The starting design was a nanobody (VHH) against a DUF5666 domain-containing protein from Bordetella, and it sat with its CDR3 running alongside a target strand.

Target sequence: MKTRFAVLLLTLAAATAGAQSLPYGVNVGNLEAVRDTNTSQTTITGTYSNLGAKRIERAEVEFALYDADGREIGRVSDKTDKPLEPGEVWQFRAATPLSFSRFTAMHVRAE

Starting design: QVQLVESGGGLVQAGGSLRLSCAASGSTSNIDYTGWYRQAPGKQRELVAAIFSDGTTVYGDFVKGRFTISRGNAKNTVYLQMNSLSVEDTAVYYCAAVFRFPSVFQKPYWGQGTQVTVSS

Modelled complex:
């Protein structure tokens, strides 16, 4: 039996892509911020899809975190240690103890 | 266990239209995306269109507004409307679906493919 997070669904911060273009064939979506009150962590989760024709050897996402006044208060990232074959999806999880109002994808990488 | 069945392929004159269907059987409640890929002889399989659970659509660059992906009312069927077809669109078209399971990585389920042939 898997241990499940006790999840309080908080206001989902509006996720907007930053000014960066996505790598060819990559889609990042299904962005959520999920608070785990047991660990006092907020996890940004979502999907990184390789829609291209080539294997991606390393995938990475980085988010900027903002307070209610719109100030950047931190960054959080996640990366793969396995390749993504064409059509495959990586469910990333970038965890932070920071309390934030909004987040924006700053970098999306495919190597 | 999910099965994907394509239909709607065939022979069509250049400039014509076809509508492909992809019907999914089995559990469909956790779909991440459903999409269409195509493969012509001697070429790599390439994305045609994808539709994500949040309604986002993505198209391959060669589509140039000619094709539209959509989801049926029952949400277990995805359509590809192909207009203004040219001989370069001749290929086997594959439906693909990815589901959100608890695992970190998700692999697509592939259909068997349906042939689209565009004659000049």
């Amino acid at each position: 039996m898997k241990t499940r997070f006790a999840v309080l669904l908080l206001t989902l911060a509006a996720a907007t892509a930053g000014a960066q273009s996505l790598p060819y064939g990559v889609n990042v979506g299904n962005l959520e911020a999920v608070r785990d009150t047991n660990t006092s962590q907020t996890t940004i989760t979502g999907t990184y899809s390789n829609l291209g024709a080539k294997r991606i050897e390393r995938a990475e996402v980085e988010f900027a975190l903002y307070d209610a006044d719109g100030r950047e208060i931190g960054r959080v990232s996640d990366k793969t240690d396995k390749p993504l074959e064409p059509g495959e999806v990586w469910q990333f999880r970038a965890a932070t103890p920071l309390s934030f109002s909004r987040f924006t994808a700053m970098h999306v990488r495919a190597e | 266990q999910v099965q994907l069945v394509e239909s709607g392929g065939g022979l069509v004159q250049a400039g014509g239209s076809l509508r492909l269907s992809c019907a999914a059987s089995g559990s469909t409640s956790n779909i991440d995306y459903t999409g269409w890929y195509r493969q012509a002889p001697g070429k790599q399989r390439e994305l045609v269109a994808a539709i994500f659970s949040d309604g986002t659509t993505v198209y391959g660059d060669f589509v140039k507004g000619r094709f539209t992906i959509s989801r049926g009312n029952a949400k277990n069927t995805v359509y590809l409307q192909m207009n203004s077809l040219s001989v370069e669109d001749t290929a086997v078209y594959y439906c693909a679906a990815v589901f959100r399971f608890p695992s970190v990585f998700q692999k697509p389920y592939w259909g068997q493919g349906t042939q689209v042939t565009v004659s000049s």

The backbones of binder V104 and Q106 paired with those of target Q91 and V89, while binder F105 lay against target T80, K82, L84 and W90. Binder Y33, L47, F52 and V58 gathered around target L51. Numbering is sequential along each chain and follows no antibody scheme. All structures and binding outcomes here are predictions, with no experiment behind them.

## Candidate 1: F52->D

Our read on F52->D was a probable large loss in affinity. In CDR2, the phenylalanine had rested on target N27, S49 and L51, and with aspartate the binder could not be placed reliably. A short, charged side chain is likely a poor substitute for a ring covering a leucine. F52 stayed.

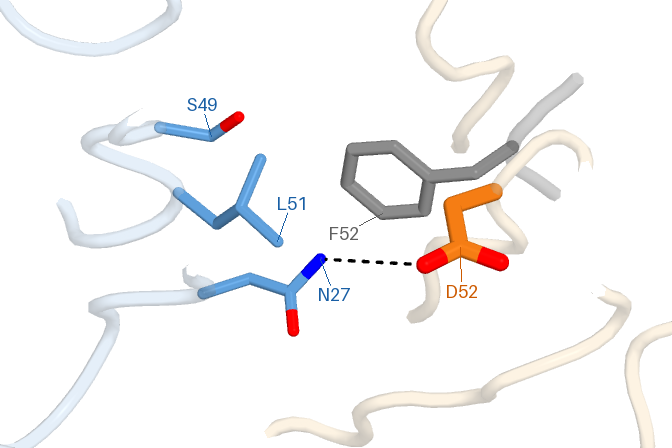
F52->D beside target N27, S49 and L51, with the old side chain in gray, the new one in orange and target residues in blue. In every panel, a dashed line is a polar contact in that particular model; the text follows the consensus of the predictions, so the two can differ.

## Candidate 2: D32->P

Adding D32->P to the binder was expected to make binding weaker. This CDR1 aspartate had hydrogen-bonded to target N30 and touched T47 and V89. The variant had no dependable pose and was dropped. Proline restricts the backbone and removes its amide hydrogen, which may have distorted the loop.

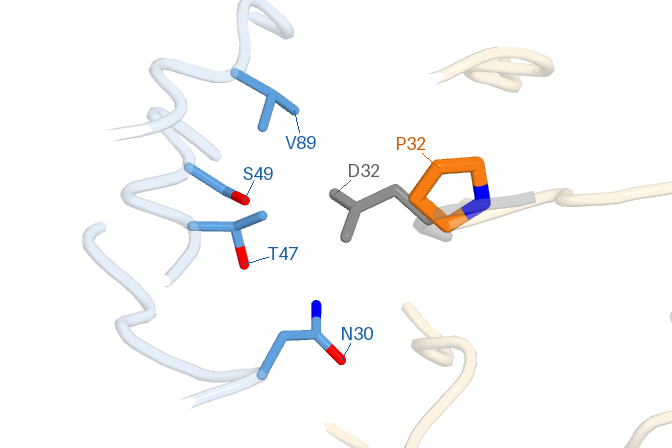
D32->P with target N30, T47, S49 and V89.

## Candidate 3: F101->T

Binding was modelled for F101->T, and the edit helped. Both residues at this CDR3 position bonded to target Q91 through their backbone. Elsewhere, binder Q106 gained packing against target V89, and binder D32 lost contact with target T47. These shifts do not clearly explain the gain, though threonine may suit the loop's shape better. T101 entered the working design.

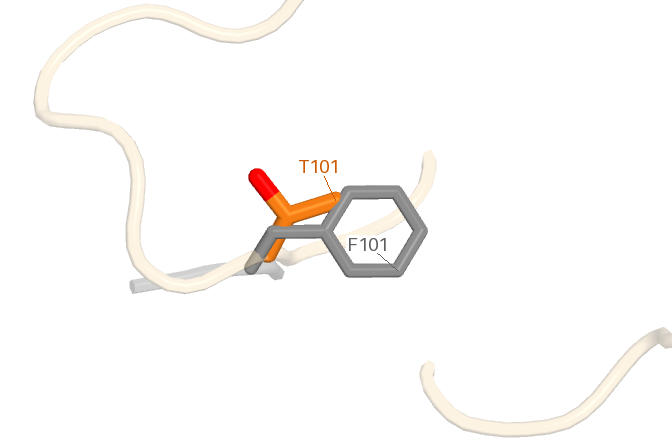
F101->T, with no target residue near enough to be drawn.

## Candidate 4: V104->S

V104->S probably made no real difference to predicted affinity. Serine kept the CDR3 backbone pairing with target Q91, although binder Q106 no longer leaned on target V89. A contact made through the main chain plausibly depends little on the side chain. The working design kept V104.

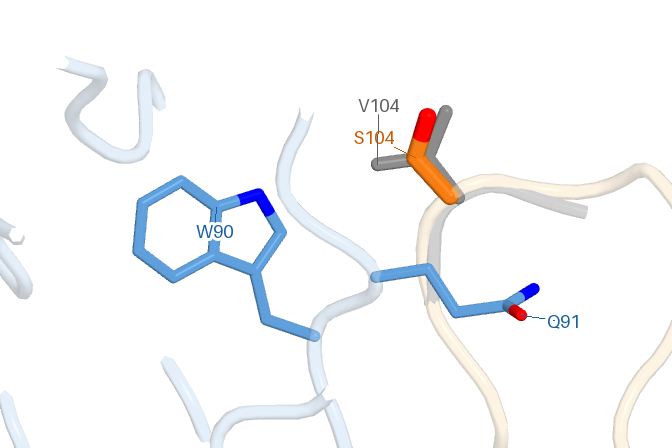
V104->S next to target W90 and Q91.

## Candidate 5: K107->N

With K107->N, binding was expected to be weaker. The CDR3 lysine had lain against target E88, whereas asparagine bonded to the backbone of target N30 in a different binding pose. A long, positive side chain beside the glutamate may help hold the original arrangement, and K107 was retained.

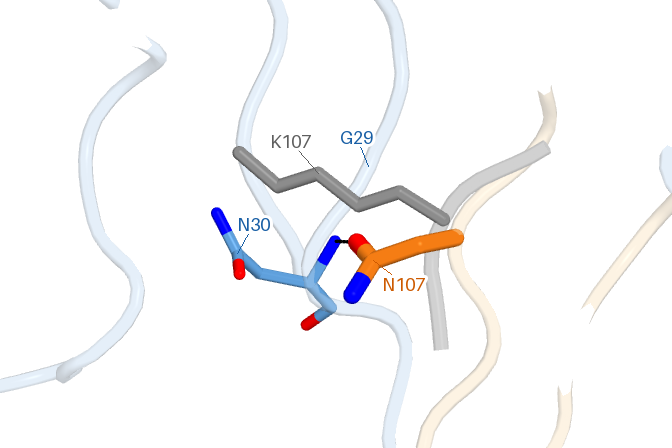
K107->N near target G29 and N30, with the old binder laid onto the new pose.

## Candidate 6: P108->R

On evaluation, P108->R badly hurt predicted binding. The proline, late in CDR3, had fitted against target G87 and E88, and no convincing pose emerged with arginine. Losing the compact ring may have cost both that close fit and some loop rigidity. The edit was discarded.

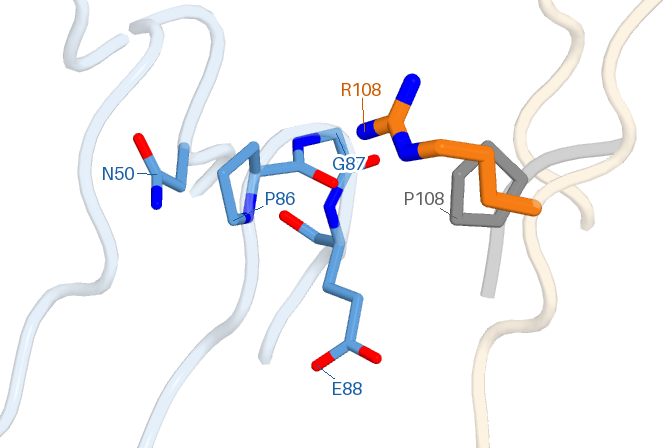
P108->R laid onto the earlier design's pose, with target N50, P86, G87 and E88.

## Candidate 7: R100->N

Our read on R100->N was that predicted affinity hardly moved. In the working design, this CDR3 arginine hydrogen-bonded to target Q91, while asparagine made no lasting target contact. The bond seemed dispensable, perhaps because the CDR3 backbone already engaged the same glutamine. R100 stayed in place.

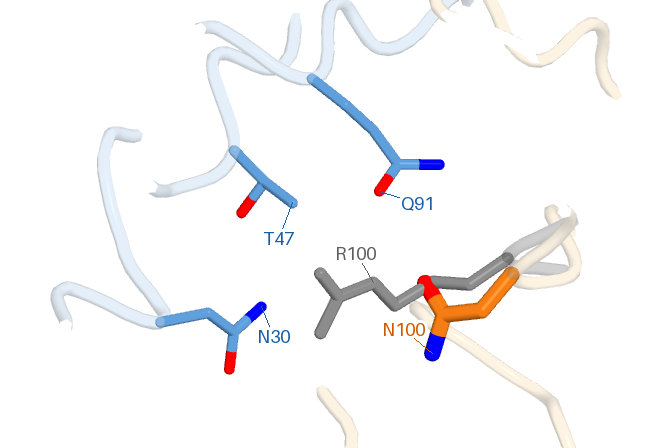
R100->N with target N30, T47 and Q91.

## Candidate 8: Q106->N

Adding Q106->N was predicted to make binding tighter. The CDR3 backbone still paired with target V89, but packing on that valine gave way to a hydrogen bond with target Q91. Being one carbon shorter probably put the amide in a better place to bond across the paired strands. N106 joined T101 in the working design.

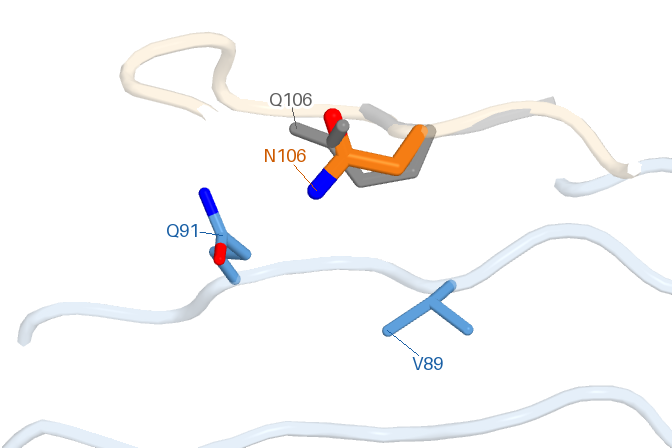
Q106->N alongside target V89 and Q91.

## Candidate 9: F105->H

Binding was computed for F105->H, and the edit hurt. Histidine kept this CDR3 position's contacts with target T80, K82 and W90 but lost L84, while binder D32 regained contact with target T47. The smaller, more polar ring probably covered the hydrophobic part of the patch less well. The edit was not kept.

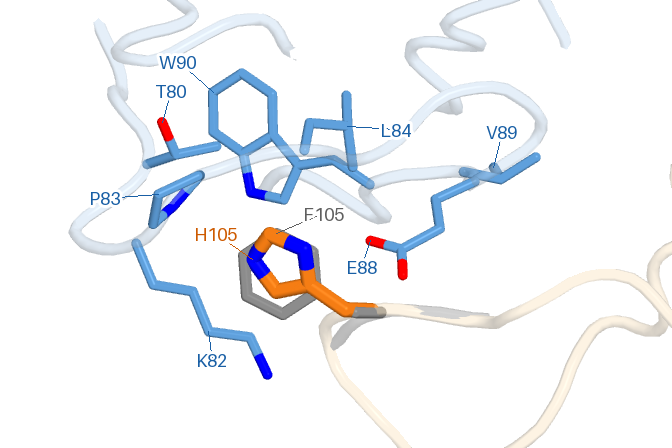
F105->H among target residues including T80, K82, L84 and W90.

## Candidate 10: P108->S

P108->S read as a large loss in predicted affinity. The proline's fit against target G87 and E88 disappeared, and the binder took another pose, with serine bonding to the backbone of target V28. Since a small residue fared poorly too, arginine's bulk was unlikely to be the whole problem earlier. P108 remained.

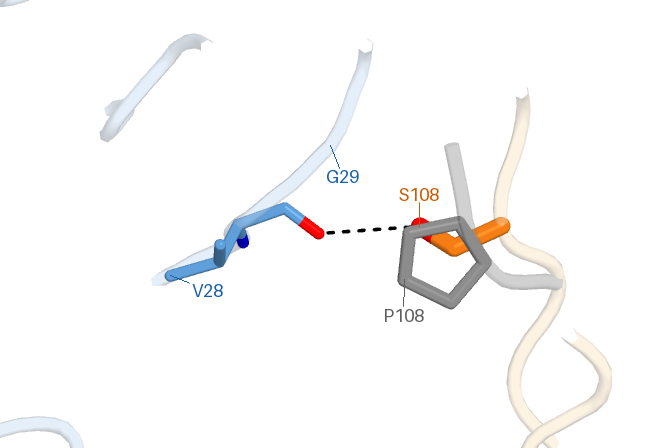
P108->S near target V28 and G29, with the old binder laid onto the new pose.

## Candidate 11: V98->I

Putting V98->I into the binder was expected to weaken binding. At the base of CDR3, both residues touched target V89, so the contacts do not explain the result. There may simply be little room for another carbon. The working design kept valine.

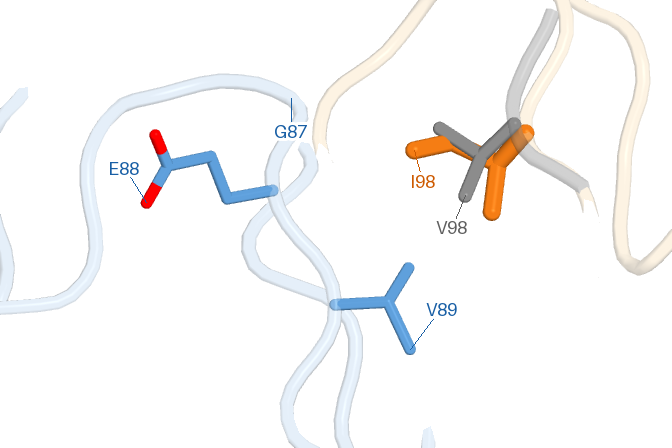
V98->I beside target G87, E88 and V89.

## Candidate 12: D32->F

When modelled, D32->F neither helped nor hurt binding. The hydrogen bond to target N30 was replaced by ring contacts with target T47, V89 and Q91, and binder A50 lost touch with target L51. The changes may have offset one another, or each may have mattered little. D32 was retained.

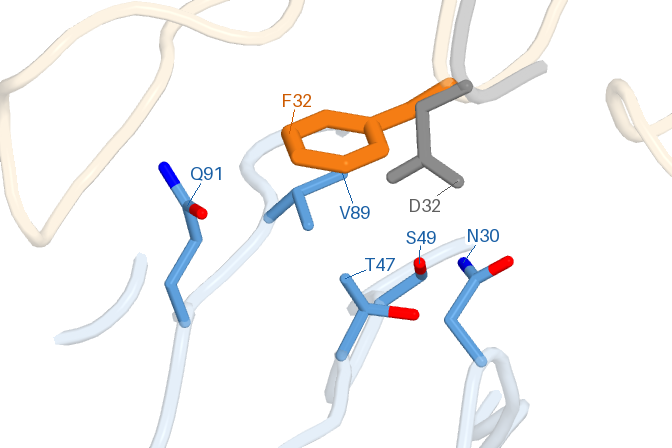
D32->F with target N30, T47, S49, V89 and Q91.

## Candidate 13: Y33->V

Our read on Y33->V was a steep fall in predicted affinity. The CDR1 tyrosine had spanned target L51 and V89 and bonded to the backbone of target G87, but valine only grazed target S49 and V89. Binder D32 picked up contacts with target N30 and T47. However, binder F52 came off target L51, and binder T101 and S103 lost their backbone bonds to target Q91. This suggested that the tyrosine helps seat the other loops, and it stayed.

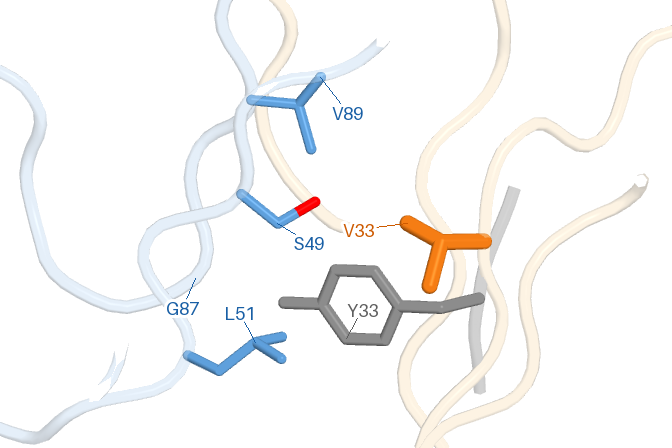
Y33->V facing target S49, L51, G87 and V89.

## Candidate 14: Y33->D

Adding Y33->D was predicted to make binding far weaker. The variant could not be positioned with confidence and was set aside. Like valine, aspartate probably lacks the reach to cover target L51 and V89 while bonding to G87, and it would also bring a charge to a hydrophobic surface.

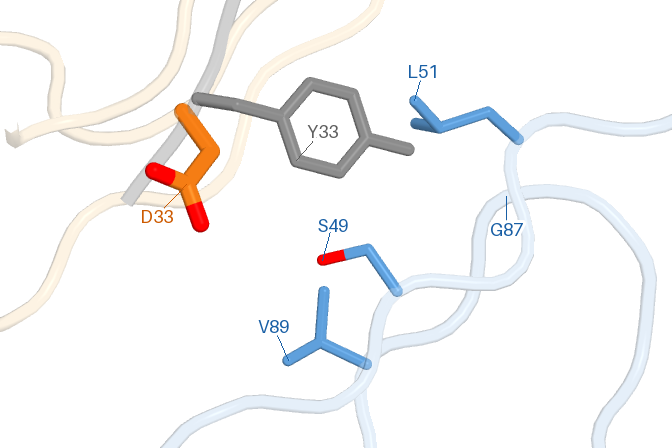
Y33->D laid onto the earlier design's pose, with target S49, L51, G87 and V89.

## Candidate 15: D32->S

Binding was computed for D32->S and came out about the same. Serine gave up the hydrogen bond to target N30 and only brushed T47 and V89. Together with the phenylalanine result, this implied that the bond was optional and that proline's penalty came from the backbone. The working design was unchanged.

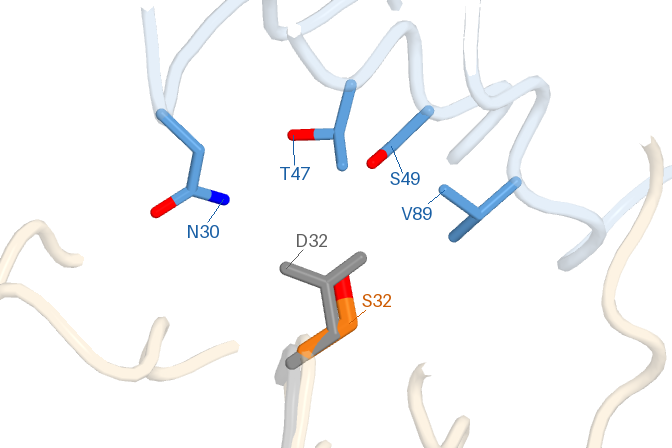
D32->S beside target N30, T47, S49 and V89.

## Candidate 16: P108->N

P108->N read as a severe loss in predicted affinity. Where proline had nestled against target G87 and E88, asparagine left the binder without a reliable pose. Replacements of quite different sizes had now all fared poorly, pointing to a need for proline's shape and stiffness. P108 was kept.

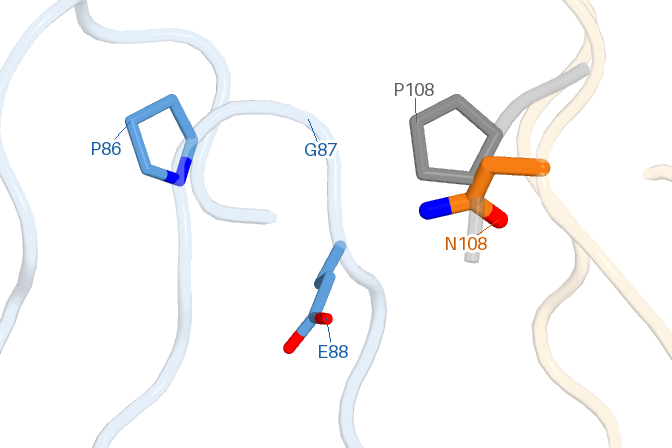
P108->N laid onto the earlier design's pose, with target P86, G87 and E88.

## Candidate 17: F105->Y

With F105->Y, binding was expected to be tighter. Tyrosine preserved the ring's contacts with target T80, K82, L84 and W90 and added hydrogen bonds to the backbone and side chain of target D81. Unlike histidine, it apparently supplied a polar group without giving up hydrophobic coverage. Y105 was carried forward.

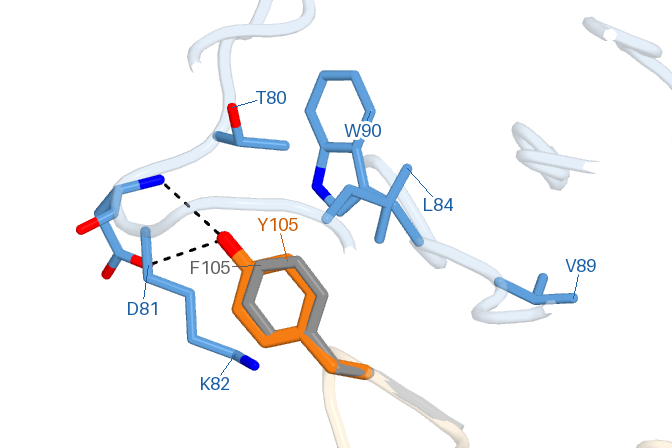
F105->Y among target T80, D81, K82, L84, V89 and W90.

## The final design

The best design combined F101->T/F105->Y/Q106->N. It was predicted to bind far better than the starting design, and its interface was modelled with confidence.

Final sequence: QVQLVESGGGLVQAGGSLRLSCAASGSTSNIDYTGWYRQAPGKQRELVAAIFSDGTTVYGDFVKGRFTISRGNAKNTVYLQMNSLSVEDTAVYYCAAVFRTPSVYNKPYWGQGTQVTVSS

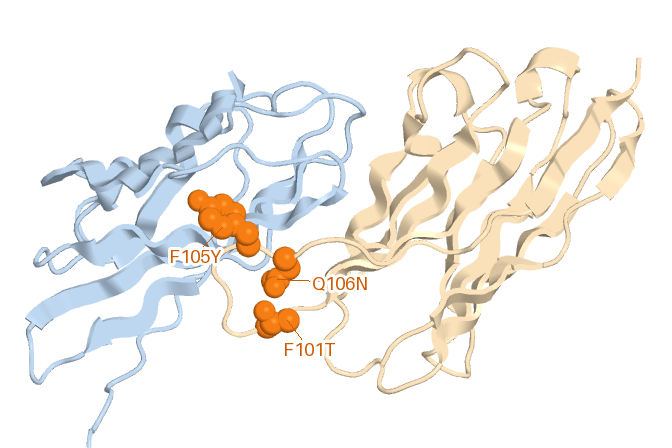
The whole final complex, with the target in pale blue, the binder in pale orange and side chains that differ from the start as orange spheres.

## What this target wants

The predictions favored a CDR3 whose backbone pairs with the target strand at V89 and Q91, supported by aromatic side chains. On the binder, these were tyrosine at 105, covering target L84 and W90 and reaching D81; tyrosine at 33, bridging target L51, V89 and G87; and phenylalanine at 52, over target N27, S49 and L51. They also favored binder K107 and P108 against the target's G87 and E88 stretch, valine at binder position 98, the shorter amide at 106, and threonine over phenylalanine at 101.

Binder positions 100 and 104 tolerated the polar replacements tried, and 32 accepted serine or phenylalanine. The predictions argued most strongly against replacing binder P108 or trading the rings at 33 and 52 for short side chains. They also disfavored proline at 32, isoleucine at 98, histidine at 105 and asparagine at 107.